# Designing a minibinder for a bAvd-like domain-containing protein

The target is a bAvd-like domain-containing protein from Eubacteriales.

Target sequence: MEESQNTGTVTKDDSFQILQKVEDMIDYAYPLIKKWSIADKYAIGNDLMDCMKKLLRLSVDIREKYYKKTTLGDFDRENKTLQEFIKVAYDLNILKGLSSYKEWTRRSEEIGRMIGGFINTVNGANSDADNTATQQQKSSRYGNSRYKRH

Starting binder: NSQDEEIKRRLIRQLEALLKLLIEFIEENGVPEEEAERAREEFYKLLDKAKEPDASLKEVAKAFKEAHKLVVELMDKYEKRQ

Backbone model:
Amino acid sequence: MEESQNTGTVTKDDSFQILQKVEDMIDYAYPLIKKWSIADKYAIGNDLMDCMKKLLRLSVDIREKYYKKTTLGDFDRENKTLQEFIKVAYDLNILKGLSSYKEWTRRSEEIGRMIGGFINTVNGANSDADNTATQQQKSSRYGNSRYKRH
Amino acid sequence: NSQDEEIKRRLIRQLEALLKLLIEFIEENGVPEEEAERAREEFYKLLDKAKEPDASLKEVAKAFKEAHKLVVELMDKYEKRQ
């Protein structure tokens, strides 16, 4: 159960940090989207907000329930969807200029690294009790275990 | 790919929202009927392409870009007509 001092174990503080970063992303993005034309909002702005709102809900679930792999996987998939929609917004010339695209991408990728690290830490802690040979997840893209170990 | 399918579904929902915006804009801004008919017809062709069961994500995204452009150009042309 207890892993001493600076062990790399995911703590409640780590899960609050993910929540904070999602809130920071929303605080950054919402005032910008609010100023977009109605056509741009209908094209992708509303989808970007829906992604971030879902990430916020999932961040709360991670903080409160933590134990469910499906929540972590759902978060990771939704963040990847957000990244694709940021690319769409850039391709539509709604995110004007490379610096805007880079800032939106930087924020979403930071969140992605945090959730990936969180997933790895949870899997590592469980593996101390189970079998570490089972866990090789790249970028959390895999999402589900393809094989079982009895 | 289930990620691609999710993105396609969301883009299709946004296409339907753009269609609603297009229809409302035409009704509220005095778009000449001949041009309104062409715009609606073109939009529906793009929507139908995106909704084809075998449409790739790239094809859905392309249809989406074209639909967005159509709406923006029509709105730029007829904004403030009275």

All structures here are computer models, and every binding effect is predicted from them rather than measured.

## R10->E

R10->E in the binder is expected to lower affinity for the target. R10, in the binder's first helix, forms a salt bridge with the target's E78 and packs against T81 and F85, though it lies near the like-charged K54. The variant has no reliable docked model. Reversing the charge probably turns attraction to E78 into repulsion.

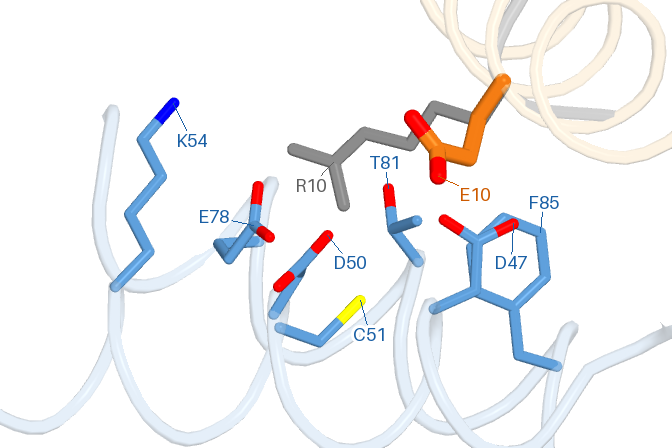
R10->E laid onto the incumbent's pose, with the old side chain gray, the new one orange and target residues blue, including D47, K54, E78 and F85. Only one of the repeated predictions is pictured each time, with dashes for its possible hydrogen bonds; the text counts only contacts that most of the models share.

## A17->V

Between the incumbent and the A17->V variant, the better predicted binder is the incumbent. A17, also in helix 1, only grazes the target's Y42. With valine, the binder cannot be placed confidently, perhaps because a branched side chain crowds the ring or suits the helix less well.

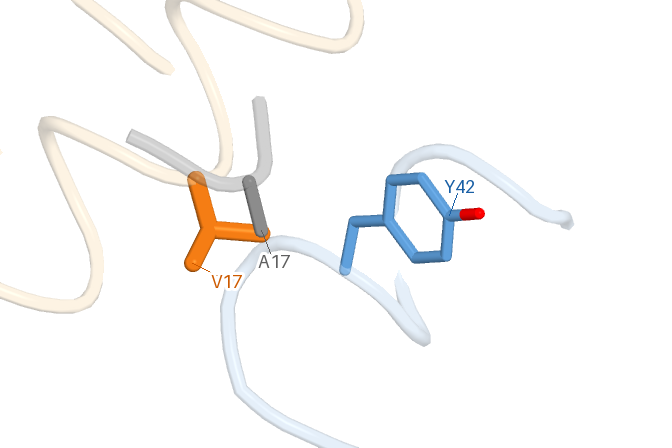
A17->V beside the target's Y42.

## L21->R

With L21->R, the binder is predicted to grip the target less well. L21, farther along helix 1, rests on a hydrophobic patch formed by the target's I38, A39 and Y42. No convincing complex emerges with arginine, whose long, charged side chain is likely a poor match for that surface.

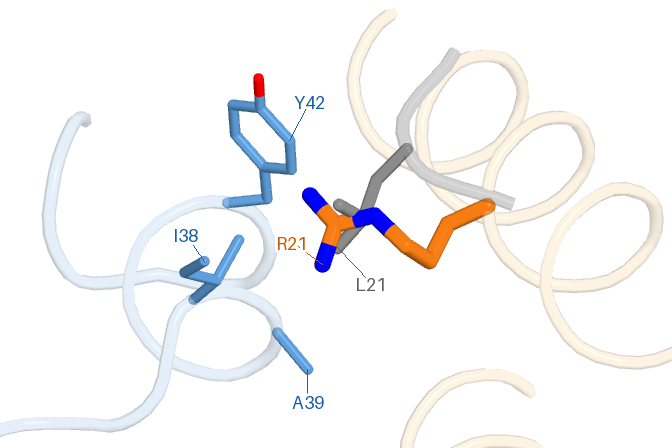
L21->R with the target's I38, A39 and Y42.

## Q14->E

If Q14->E is built into the binder, the target should find it a looser partner, according to the prediction. Q14, midway along helix 1, lies against the target's D47 and hydrogen-bonds to it. The variant's placement is uncertain, but glutamate would remove the amide donor and put a negative charge beside another.

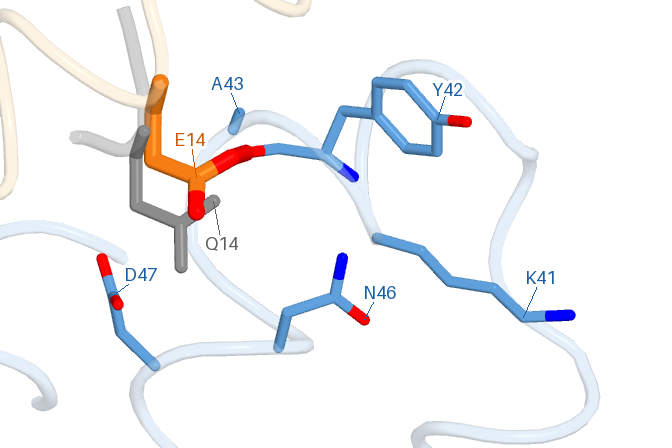
Q14->E near the target's Y42, A43 and D47.

## L18->I

L18->I is expected to weaken binding. The binder's L18 sits in helix 1 against the target's Y42 and A43, and isoleucine leaves the docking unresolved. Both side chains are hydrophobic and equal in size, so shape is the likely issue: isoleucine branches closer to the backbone.

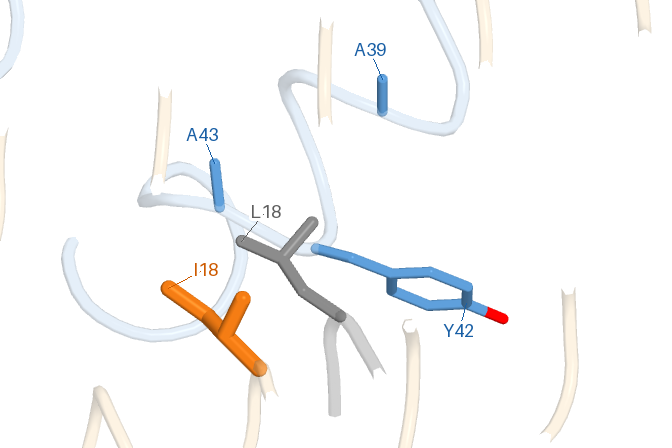
L18->I with the target's A39, Y42 and A43.

## E6->Y

Of the incumbent and the E6->Y variant, the variant is predicted to bind better. E6, early in helix 1, hardly reaches the target's T81. Tyrosine packs against both R77 and T81 and hydrogen-bonds to E78. Its ring and hydroxyl seem well suited to a patch offering both packing surface and an acceptor.

Nearby, the binder's R10 and R13 gain salt bridges to the target's D47, while the binder's Q14 trades its hydrogen bond with D47 for one to the backbone of Y42. This candidate becomes the incumbent.

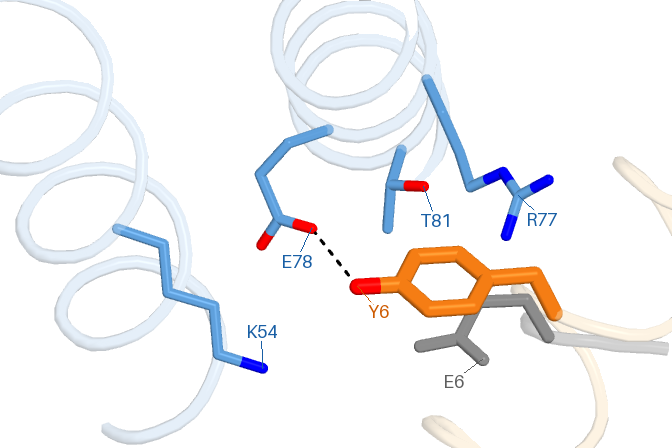
E6->Y among the target's K54, R77, E78 and T81.

## V71->W

With V71->W, the modelled grip on the target is much worse. V71, in the binder's third helix, just brushes the target's A39. Tryptophan gives no dependable binding arrangement and may simply be too large. A light contact does not necessarily mean there is room to fill.

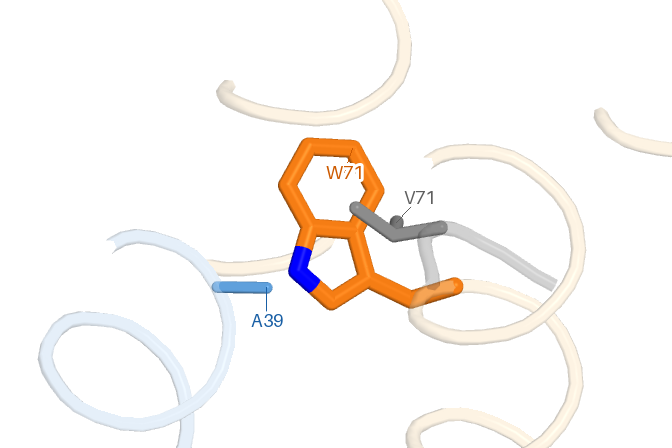
V71->W beside the target's A39.

## Q3->L

Given Q3->L, the binder becomes a tighter predicted partner for the target. Q3, at the start of helix 1, hydrogen-bonds to the target's T81 and the backbone of R77, and packs against R77 and K80. Leucine keeps the packing but gives up the hydrogen bonds, and the binder's F64 loses contact with the target's I44.

The contacts alone do not explain the gain. Possibly leucine suits the hydrocarbon stems of arginine and lysine, while the hydrogen bonds offered little over those with water. The change joins E6->Y in the incumbent.

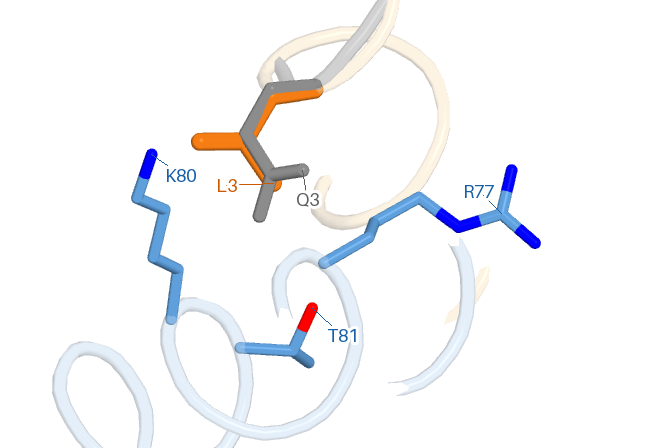
Q3->L with the target's R77, K80 and T81.

## E34->K

E34->K is expected to leave affinity essentially intact. This position in the binder's second helix makes no lasting contact with the target as either residue, which probably explains why the charge reversal matters so little. The incumbent stays.

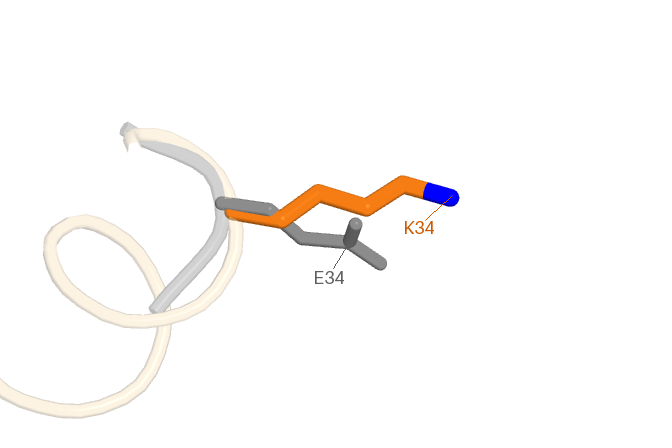
E34->K, with no target residue close enough to draw.

## L18->I in the updated binder

Between the current incumbent and its L18->I variant, the incumbent is by far the better predicted binder. L18 still packs against the target's Y42 and A43, and isoleucine again yields no trustworthy complex. The apparent preference for leucine's shape persists despite the changes earlier in the helix.

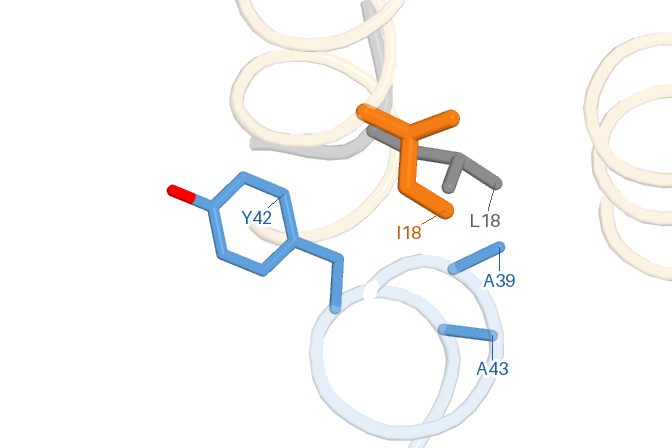
L18->I in the updated binder, near the target's A39, Y42 and A43.

## L21->M

With L21->M, the binder is predicted to hold the target far less well. Leucine's packing against the target's I38, A39 and Y42 gives way to an uncertain docking. Methionine is hydrophobic, so charge cannot be the whole story at this position. Like arginine, it is longer and more flexible than leucine, suggesting that the patch favors a compact, branched shape.

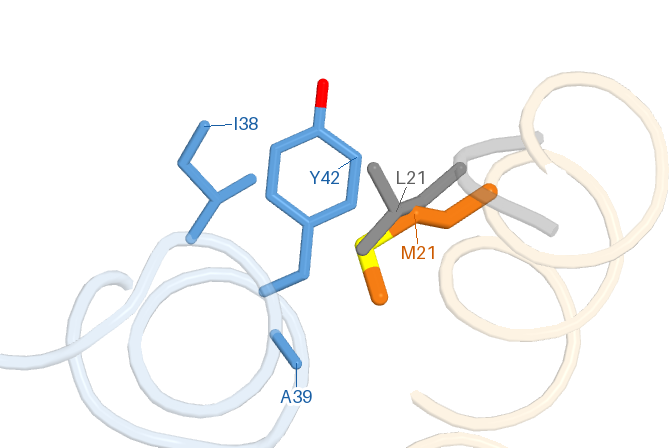
L21->M with the target's I38, A39 and Y42.

## F64->L

If F64->L is introduced, the target is predicted to find the binder a much tighter partner. F64, in helix 3, packs against the target's A43, V88 and L92. Leucine touches the same residues only lightly, while the binder's L57 gains packing against the target's E84.

One reading is that a smaller hydrophobic side chain lets helix 3 settle more comfortably against the target. The change is carried forward with Q3->L and E6->Y.

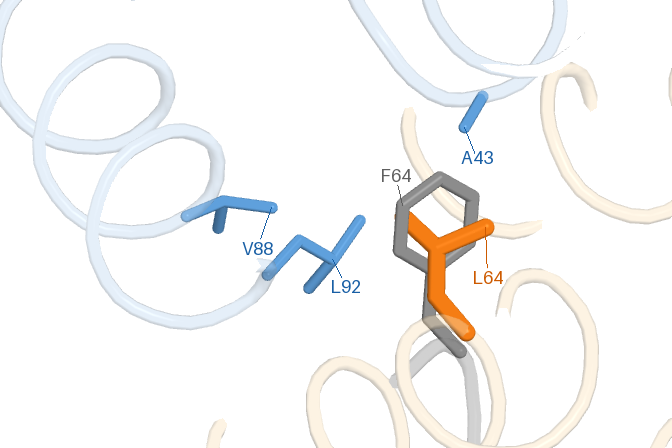
F64->L facing the target's A43, V88 and L92.

## I7->Y

I7->Y is expected to lower affinity sharply. Both side chains pack against the target's T81 and E84 from helix 1, but the surroundings shift. The binder's H68 gains packing against the target's D40, while its L3 and L57 lose their packing against the target's K80 and E84, respectively. The larger ring may prop this end of the interface apart.

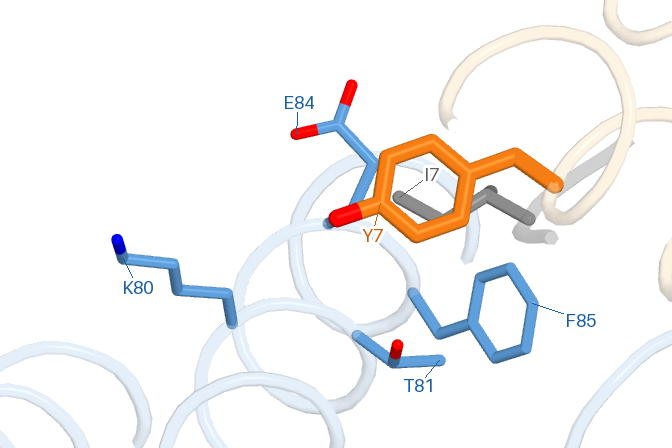
I7->Y among the target's K80, T81, E84 and F85.

## L64->E

Of the incumbent and the L64->E variant, the prediction strongly favors the incumbent. The binder's L64 makes only slight contact with the target's A43, V88 and L92, yet glutamate leaves no credible docked structure. Burying a charge among these nonpolar residues is probably costly. Alongside the phenylalanine result, this points to a need for both modest size and hydrophobicity.

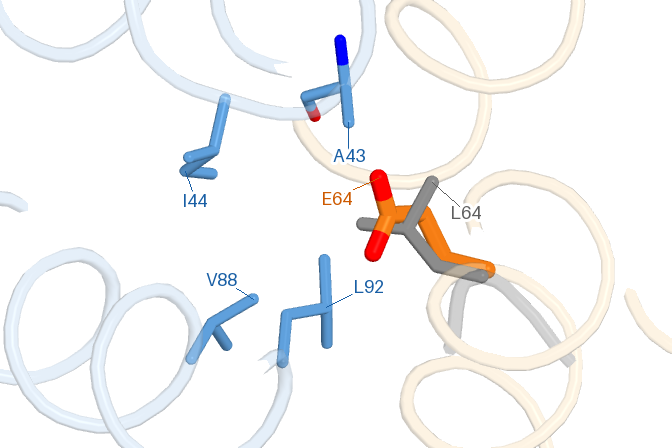
L64->E laid onto the incumbent's pose, near the target's A43, I44, V88 and L92.

## E66->K

With E66->K, the computed grip is about the same. Although the position lies in the binder's helix 3, neither glutamate nor lysine engages the target consistently, so its charge appears unimportant. The change is not kept.

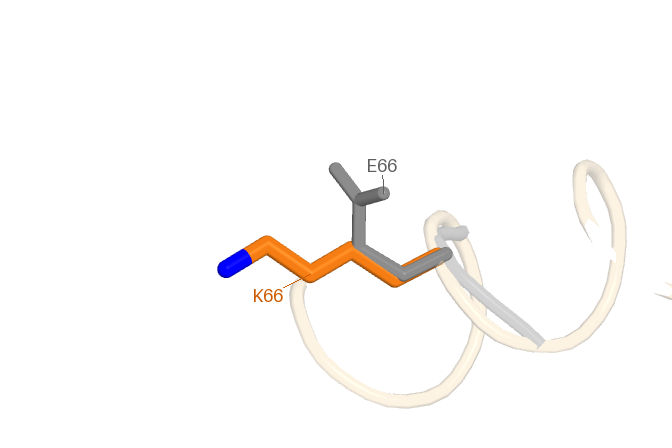
E66->K, with no target residue near enough to show.

## A61->T

With A61->T in place, the target is expected to find the binder a largely unchanged partner. Alanine and threonine at this helix 3 position both skim the target's V88. The extra bulk seems tolerated but adds no new interaction, and the incumbent keeps alanine.

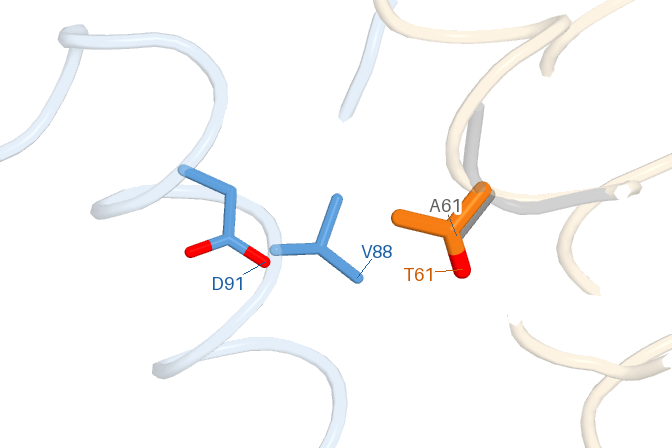
A61->T near the target's V88 and D91.

## The resulting design

The best design overall carries Q3->L/E6->Y/F64->L. It is predicted to bind far better than the starting binder, with a confidently modelled interface.

Final binder: NSLDEYIKRRLIRQLEALLKLLIEFIEENGVPEEEAERAREEFYKLLDKAKEPDASLKEVAKALKEAHKLVVELMDKYEKRQ

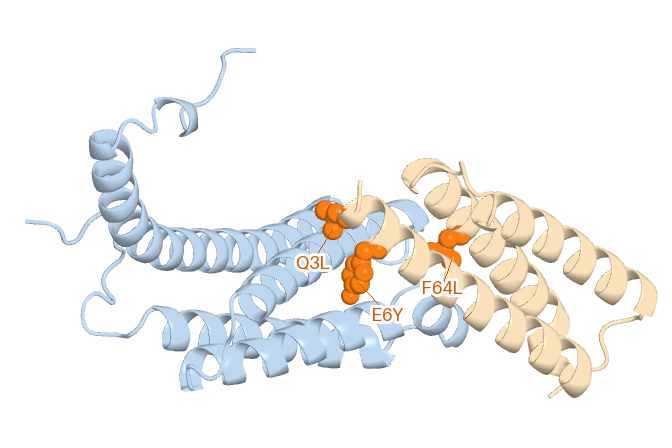
The final complex, with the target pale blue, the binder pale orange and the side chains that differ from the start as orange spheres.

## What this target wants

The predictions favor a binder that presents helices 1 and 3, with side chains matched in shape as well as chemistry. At the start of helix 1, they favor leucine at position 3 against the target's K80, tyrosine at 6 against R77, E78 and T81, and isoleucine rather than tyrosine at 7 against T81 and E84.

The target's acidic D47 and E78 are best met, in these models, by arginine at binder position 10 and neutral glutamine at 14. Farther along, leucines at 18 and 21 cover the target's hydrophobic patch of I38, A39, Y42 and A43.

On helix 3, the predictions favor leucine at 64, facing the target's A43, V88 and L92. Other modelled contacts go untested: the binder's L11 on the target's F85, L57 on E84, K65 on L92, and H68, which hydrogen-bonds to D40 and packs against A43, L92 and I94.

The predictions argue against glutamate at binder positions 10, 14 and 64, extra bulk at 7, 17 and 71, and even conservative swaps at 18 and 21. Charge reversals at 34 and 66, and threonine at 61, are expected to make little difference.